# Side-chain changes in a minibinder for a halobacterial ester cyclase

Target, an ester cyclase from Halobacteria: MSGSEELKTQVEETNRRVFSNGEFECIDDVYAEDMVMHNVAHGEEYEGREAFKGWVEGLRESFPDFEVELLETIVEGDTVVTRYRARGTHEGPLPPFNLEPTNEKVEFEGVSIHKMDGTRATEAWWCYDQLTTLSQLGLVPETPRCEG

Starting minibinder: GRKEKLRRDIKEREILISMVNDQVKRGEEYKNYYEAEIKEGEEAAAKGEKVDKELVQAYKNMLVVLAMVKKMYDRMLKKFNKDIKELEKLLAQ

The two are predicted to dock like this:
């Protein structure tokens, strides 16, 4: 298995275990202690892997059945880019929107970028399709598609 | 080498900026639609026509959500643009 294929498998397997199964201990094996995580859609930054664990815990509190499907992963040098599809049912609090549980199902795509130092991520960015998600939750009414 | 890594770092931010700008563009389309619907409803009410006041209020509430989201995007765009400026300085060395 090539070094690039190993990084791809490591990131994909860890993302599935952490986000879909709640196996937060996997974070210690794949992310540096002082890593920085960026929730791009929310403009938020989490310093350290313990803060990252907190973020995932919050996500799974909002969507206890959260799961992620890894659609495509590309490795270039120390960078791993993953396109994913995520699903969940809104059954818990959803900051920062201060929204009571809607019990609506969401399905959206996103991209993550991991910067690797050896086999450990030192920085990661997560950018999901926030407006689609808000529409599915009823925070933004569905509109007719307009040609640009 | 070192310069290739810096160029990759810059490209990563450019990708993220592109994704955020796509969300900004979609948000502007939603905003324009809701503003037009609110204006139409208020003009109809001024003429004494029946108006779905709850729907007009819902559109106004959605504008608040869109403004919150826009602030999130603007904050991130500012951060990424700052990152690129610093990376370009390093690349020039």
């Amino acid at each position: 298995m090539s070094g690039s294929e190993e990084l791809k498998t490591q990131v994909e397997e860890t993302n599935r275990r952490v986000f879909s199964n709640g196996e937060f201990e996997c974070i210690d094996d794949v992310y540096a202690e002082d890593m920085v995580m960026h929730n791009v859609a929310h403009g938020e930054e989490y310093e350290g892997r313990e803060a990252f664990k907190g973020w995932v815990e919050g996500l799974r509190e909002s969507f206890p059945d959260f799961e992620v499907e890894l659609l495509e992963t590309i490795v270039e040098g120390d960078t791993v880019v993953t396109r994913y599809r995520a699903r969940g049912t809104h059954e818990g609090p959803l900051p920062p929107f201060n929204l009571e549980p809607t019990n609506e199902k969401v399905e959206f795509e996103g991209v993550s970028i991991h910067k690797m130092d050896g086999t450990r991520a030192t920085e990661a960015w997560w950018c999901y399709d926030q407006l689609t998600t808000l529409s599915q939750l009823g925070l933004v009414p569905e509109t007719p598609r307009c040609e640009g | 080498g070192r310069k290739e890594k810096l160029r990759r770092d810059i490209k990563e931010r450019e990708i993220l900026i592109s994704m955020v700008n796509d969300q900004v563009k979609r948000g502007e389309e939603y905003k324009n639609y809701y503003e037009a619907e609110i204006k139409e409803g208020e003009e109809a009410a001024a003429k004494g026509e029946k108006v779905d006041k709850e729907l007009v209020q819902a559109y106004k509430n959605m504008l608040v959500v869109l403004a919150m989201v826009k602030k999130m995007y603007d904050r991130m765009l500012k951060k990424f643009n700052k990152d690129i400026k610093e990376l370009e300085k390093l690349l020039a060395q």

All structures and binding outcomes here are computer predictions, not measurements.

## Val20Phe

Q: What does Val20Phe, in the binder's first helix, do to predicted binding?

A: Computed binding goes down sharply. Val20 only grazes target Val40, and with phenylalanine the binder cannot be placed reliably. There is probably too little room for an aromatic ring.

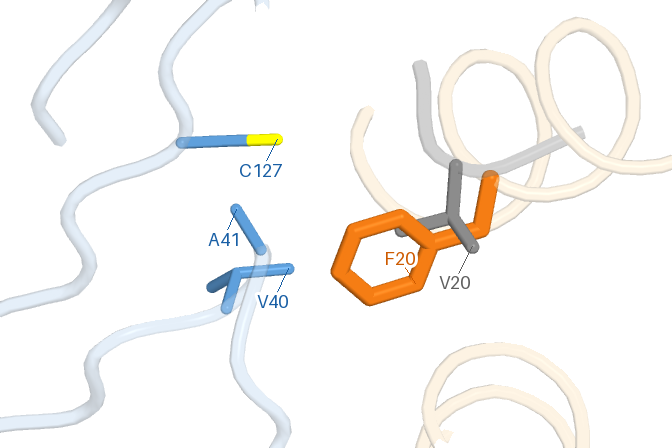
Val20Phe overlaid on the earlier design's pose, with the old side chain gray, the new one orange, and target Val40, Ala41 and Cys127 blue. Only one of the repeated predictions is pictured each time, with dashes for its possible hydrogen bonds; the description keeps to bonds found in a majority of the models.

## Phe80Trp

Q: How does Phe80Trp, in the second helix, compare with the starting design?

A: It is predicted to be deleterious. Phe80 rests against target Val40 and Trp125, whereas the variant has no dependable bound model. The larger ring may not fit.

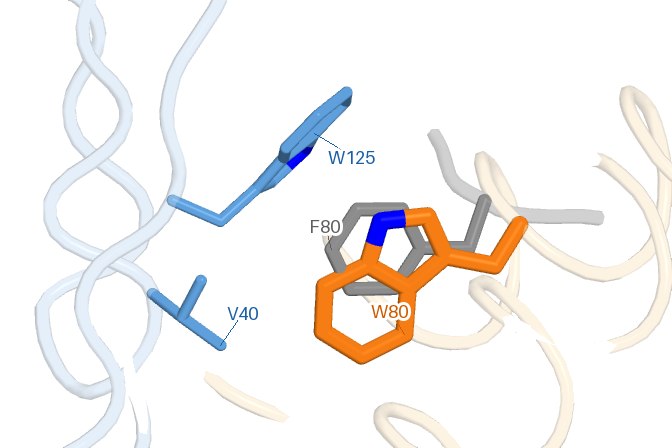
Phe80Trp beside target Val40 and Trp125.

## Glu12Ile

Q: What follows from Glu12Ile in the first helix?

A: Computed binding goes up greatly, and this variant becomes the reference, the design that further changes build on and are compared with. Glu12 forms a salt bridge to target Lys115 and a hydrogen bond to Thr79, but lies near the negative Asp78. Isoleucine keeps contact with target Thr79 and Ile113 and adds Trp125. Nonpolar packing and relief from repulsion probably outweigh the lost polar bonds.

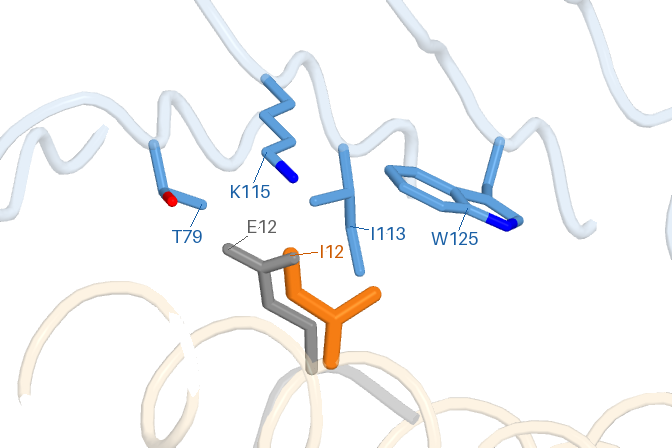
Glu12Ile among target Thr79, Ile113, Lys115 and Trp125.

## Asp9Arg and Glu29Tyr

Q: How do Asp9Arg and Glu29Tyr, both in the first helix, fare together?

A: The pair is predicted to be strongly deleterious. Asp9's salt bridge with target Lys115 gives way to neighbouring positive charges. Tyr29 reaches target Pro144, where Glu29 has no lasting contact. Repulsion is a plausible cause, though neither change is tested alone.

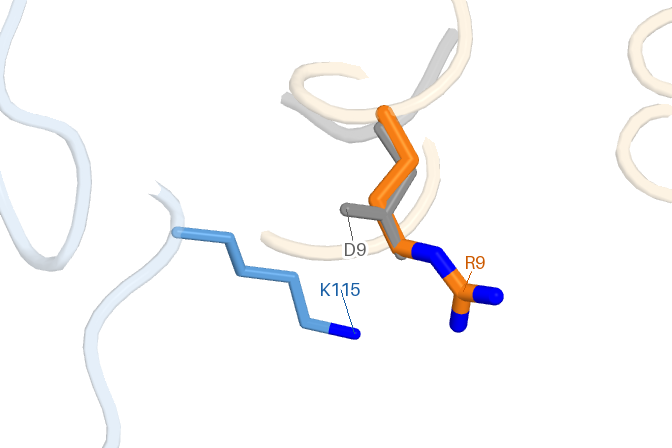
Asp9Arg next to target Lys115.

## Gln23Arg and Leu66Phe

Q: What happens with Gln23Arg in the first helix and Leu66Phe in the second?

A: Computed binding drops steeply. Gln23 hydrogen-bonds to target Asp129 and the backbone of Gln130 and Leu131; arginine gives up these bonds and shifts toward Cys127 and Tyr128. Phe66 loses leucine's contact with target Val140. Either loss could matter.

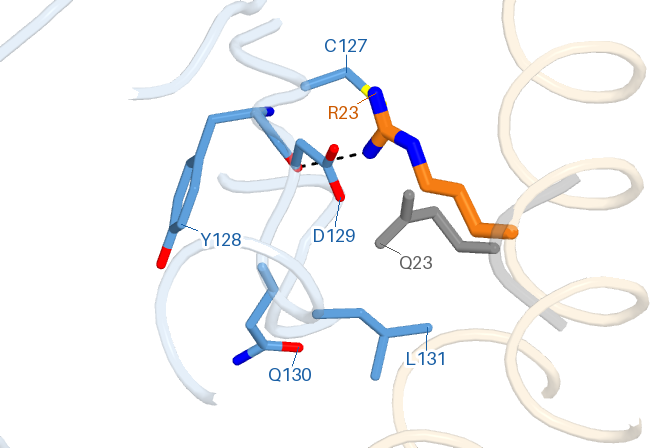
Gln23Arg along target Cys127 through Leu131.

## Leu16Tyr

Q: What is the effect of Leu16Tyr in the first helix?

A: The prediction is strongly deleterious. Leu16 nestles against target Ile113 and Trp125, and no trustworthy complex emerges with tyrosine. This nonpolar spot may not accommodate a bulky ring tipped with a hydroxyl.

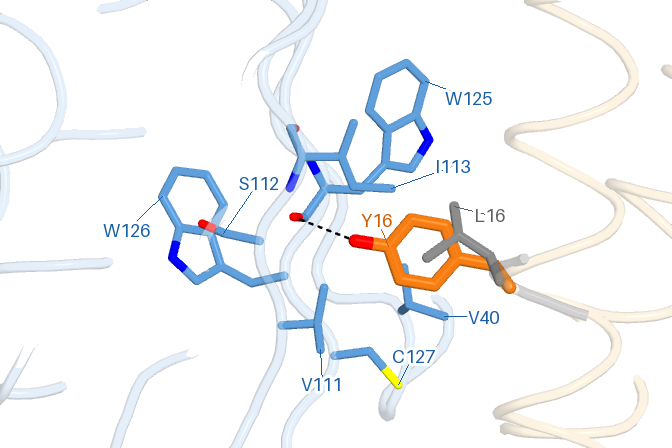
Leu16Tyr with target residues including Val40, Ile113 and Trp125.

## Arg8Glu and Met76Arg

Q: Where do first-helix Arg8Glu and second-helix Met76Arg take computed binding?

A: It goes far down. Position 8 trades a salt bridge with target Asp78 and contact with Glu76 for a hydrogen bond to Thr79. Binder Arg76 keeps methionine's contacts with target Val40 and Gly43 and pairs with Glu45. Placing glutamate near an acidic patch may be costly, but the two effects cannot be separated.

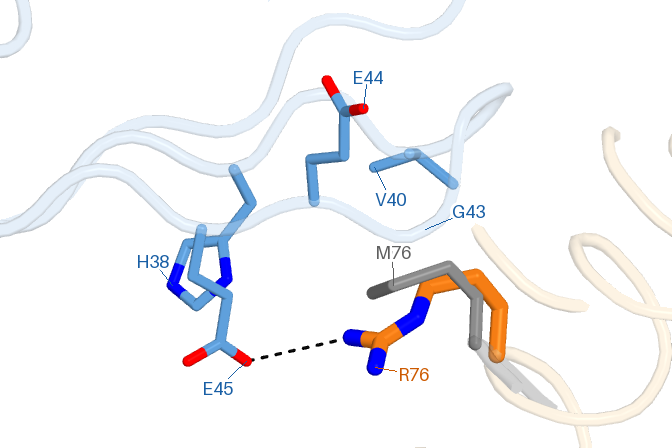
Met76Arg near target residues including Val40, Gly43 and Glu45.

## Met62Gly

Q: How does the design respond to Met62Gly in the second helix?

A: The change is predicted to be beneficial and joins Glu12Ile in the reference. Met62 lies against target Val140 and Pro141, which glycine scarcely reaches. However, binder Tyr34 and Tyr59 now meet target Pro141, and Tyr34 also meets Thr143. Removing the side chain may let this target loop settle against the tyrosines.

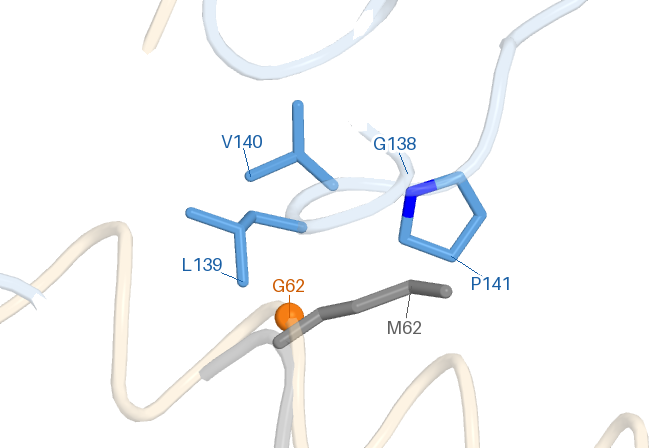
Met62Gly beside target Gly138 through Pro141.

## Tyr33Glu

Q: What comes of Tyr33Glu in the first helix?

A: Computed binding holds about level, so the reference stays. Tyr33 touches target Thr143 and Pro144. Glutamate keeps the former, loses the latter and forms a salt bridge with target Arg145, apparently an even trade.

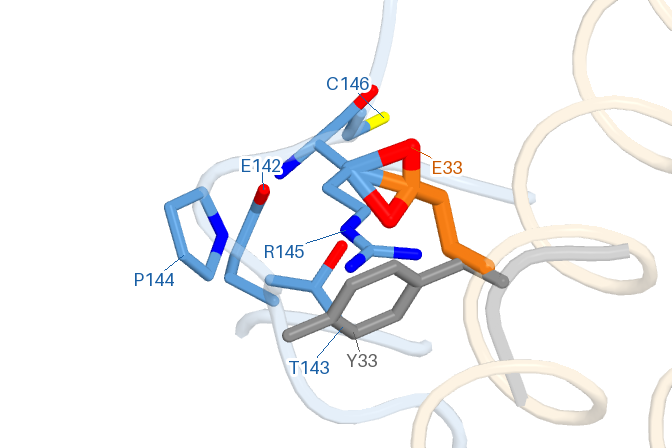
Tyr33Glu alongside target Glu142 through Cys146.

## Tyr33Gly and Val65Phe

Q: What if Tyr33Gly is combined with Val65Phe in the second helix?

A: The combination is predicted to be neutral and is not kept. Gly33 gives up nearly all contact with target Thr143 and Pro144. Phe65 retains target Leu139 and exchanges Val140 for Phe97. The effects may both be small, or may cancel.

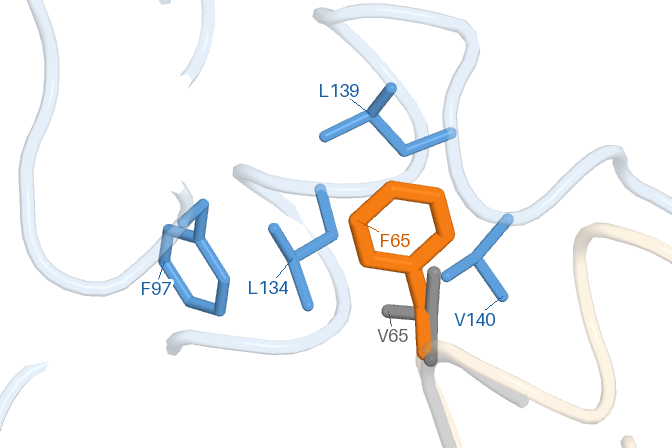
Val65Phe among target Phe97, Leu134, Leu139 and Val140.

## Arg75Ile

Q: How does Arg75Ile, in the second helix, compare with the reference?

A: Computed binding hardly moves, and the reference stands. Arg75 hydrogen-bonds to the backbone of target His42 and Gly43, while isoleucine makes no persistent contact. Those bonds seem to add little, perhaps because water can replace them.

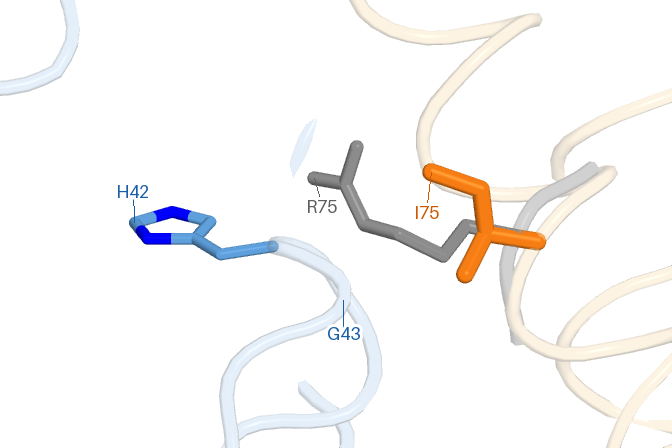
Arg75Ile near target His42 and Gly43.

## Tyr59Val and Phe80Val

Q: What results from Tyr59Val and Phe80Val, both in the second helix?

A: The predicted effect is neutral, and neither is carried forward. Val59 only brushes target Pro141, on which tyrosine rests, and Val80 loses target Val40 and Trp125. Binder Lys5 gains a salt bridge to target Asp78, but the contacts do not clearly explain this tolerance.

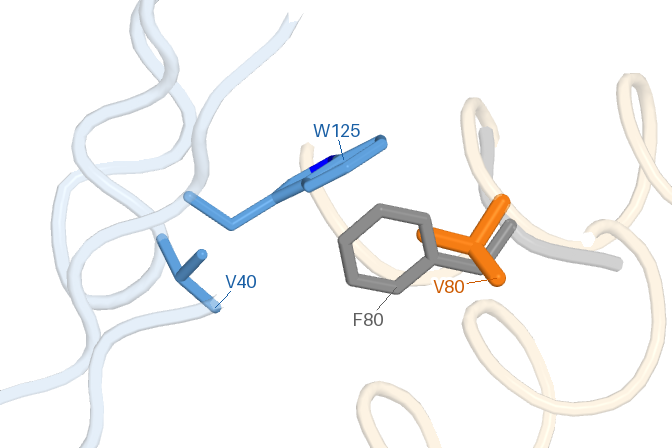
Phe80Val beside target Val40 and Trp125.

## Arg26Leu and Val69Leu

Q: How does a variant with first-helix Arg26Leu and second-helix Val69Leu fare?

A: Computed binding goes down. Leu26 touches target Leu131 and Arg145 but lacks arginine's salt bridge to Asp129 and hydrogen bond to Thr132. Position 69 moves from target Phe97 and Gln130 to Leu131. Lost polar bonds, altered packing or both could be responsible.

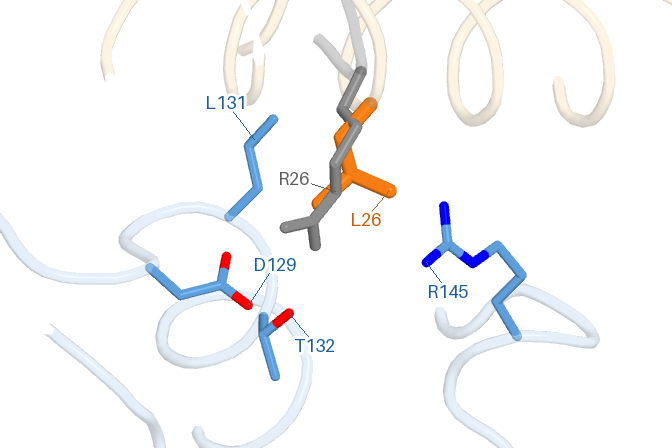
Arg26Leu with target Asp129, Leu131, Thr132 and Arg145.

## Tyr34Trp

Q: What does Tyr34Trp do in the first helix?

A: It is predicted to be neutral, leaving the reference unchanged. Both rings lie against target Pro141. Tyrosine hydrogen-bonds to that residue's backbone, whereas tryptophan bonds to target Thr143 and touches Val140. Either aromatic seems to suit this loop.

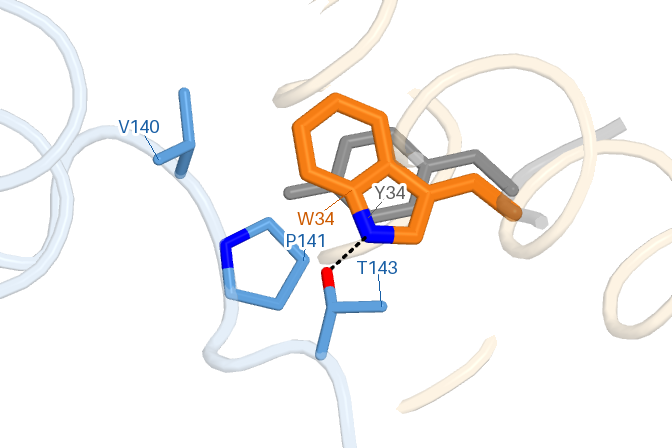
Tyr34Trp beside target Val140, Pro141 and Thr143.

## Arg26Glu and Lys79Arg

Q: What happens when Arg26Glu accompanies Lys79Arg in the second helix?

A: Computed binding stays much the same, and the pair is not kept. Glu26 faces a like charge in target Asp129, arginine's former partner, but pairs with Arg145. Arg79 makes a salt bridge to target Glu45, which Lys79 hardly reaches here. These gains may compensate; alternatively, Arg26 may matter little, which would implicate Val69Leu in the earlier decline.

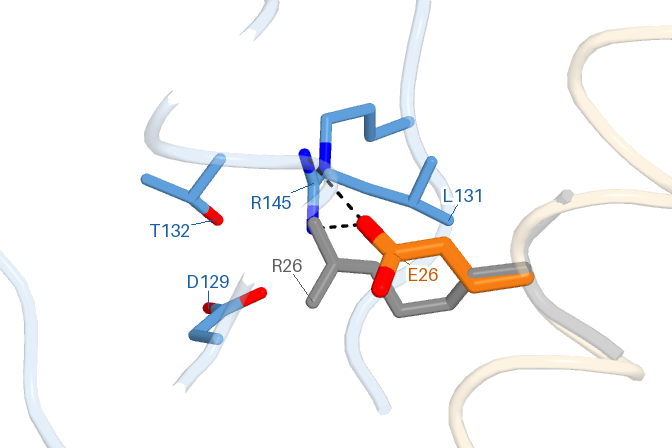
Arg26Glu with target Asp129, Leu131, Thr132 and Arg145.

## Lys5Tyr and Gln23Met

Q: What is predicted for Lys5Tyr with Gln23Met, both in the first helix?

A: Together they are predicted to be deleterious. Position 5 goes from skimming target Asp78 to hydrogen-bonding with Lys115. Met23 touches target Cys127 but loses glutamine's hydrogen bonds. Both variants replacing Gln23 thus suggest that these bonds matter, although neither isolates it.

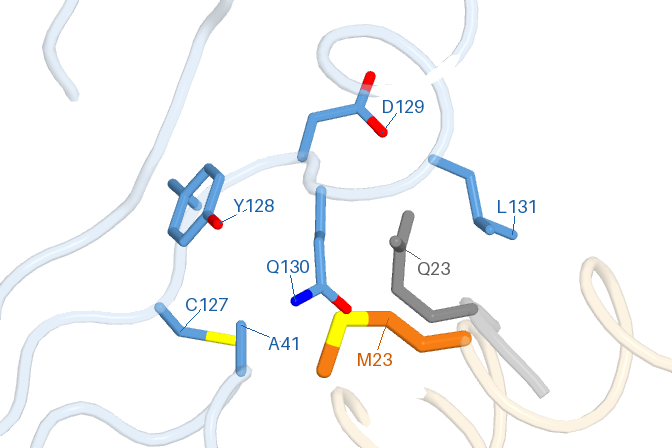
Gln23Met near target Ala41 and Cys127 through Leu131.

## Leu16Ala

Q: How does Leu16Ala, in the first helix, affect the design?

A: Computed binding falls. Alanine cannot reach leucine's partners, target Ile113 and Trp125, and only grazes Val40. Taken with Leu16Tyr, this suggests that the site suits a medium-sized nonpolar side chain.

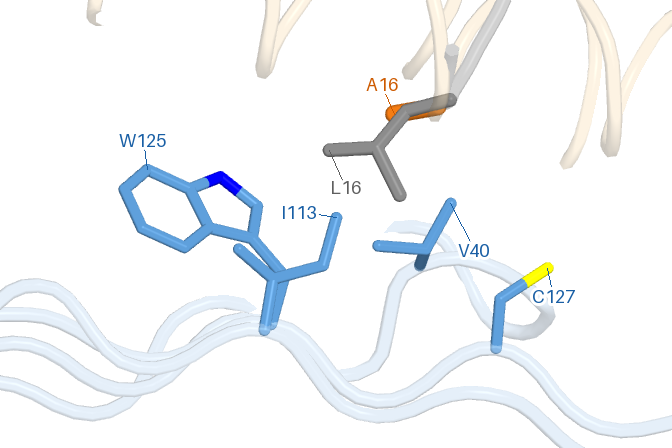
Leu16Ala among target Val40, Ile113, Trp125 and Cys127.

## Tyr30Ile and Met76Ser

Q: What do first-helix Tyr30Ile and second-helix Met76Ser do together?

A: Computed binding goes up, and both enter the reference. Ile30 keeps tyrosine's contact with target Val140 but not Thr143. Ser76 replaces methionine's packing against target Val40 and Gly43 with a hydrogen bond to the Val40 backbone. That bond may help, but neither change can be credited alone.

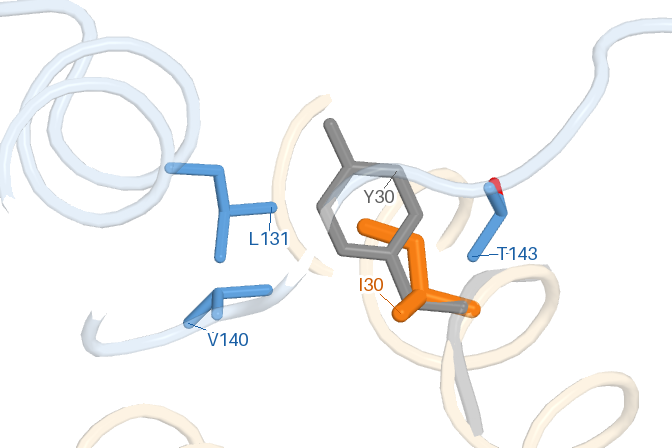
Tyr30Ile beside target Leu131, Val140 and Thr143.

## The highest-ranked design

The best variant carries Glu12Ile, Tyr30Ile, Met62Gly and Met76Ser, and its computed binding is far above that of the starting design.

Its sequence: GRKEKLRRDIKIREILISMVNDQVKRGEEIKNYYEAEIKEGEEAAAKGEKVDKELVQAYKNGLVVLAMVKKMYDRSLKKFNKDIKELEKLLAQ

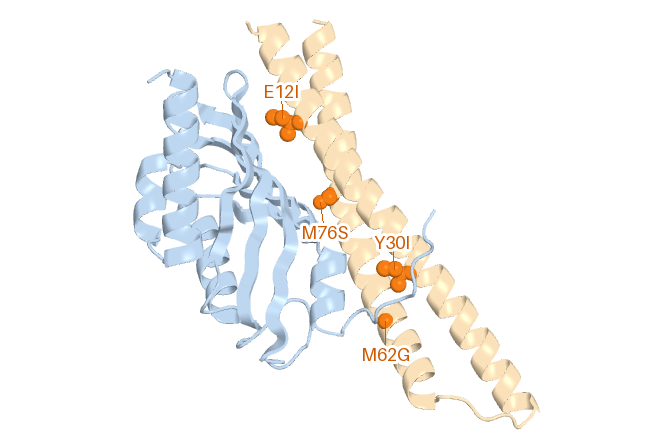
The final complex, with the target pale blue, the binder pale orange and side chains that differ from the start as orange spheres.

## What this target wants from a binder

The predictions favor medium-sized nonpolar side chains at binder positions 12 and 16, against target strand residues Ile113 and Trp125. They also appear to favor Gln23 for hydrogen bonds to target Asp129 through Leu131, a positive residue at 8 facing target Asp78, and a negative one at 9 facing target Lys115, although that evidence comes from paired changes.

Beside the target loop around Pro141, the predictions prefer glycine to methionine at binder position 62 and accept tyrosine or tryptophan at 34. Ile30 and Ser76 are favored as a pair, while positions 33 and 75 tolerate the replacements tried.

The predictions argue against large rings at binder positions 16 and 20, alanine at 16 and tryptophan at 80. More tentatively, they disfavor replacing Gln23 or reversing the charges at 8 and 9.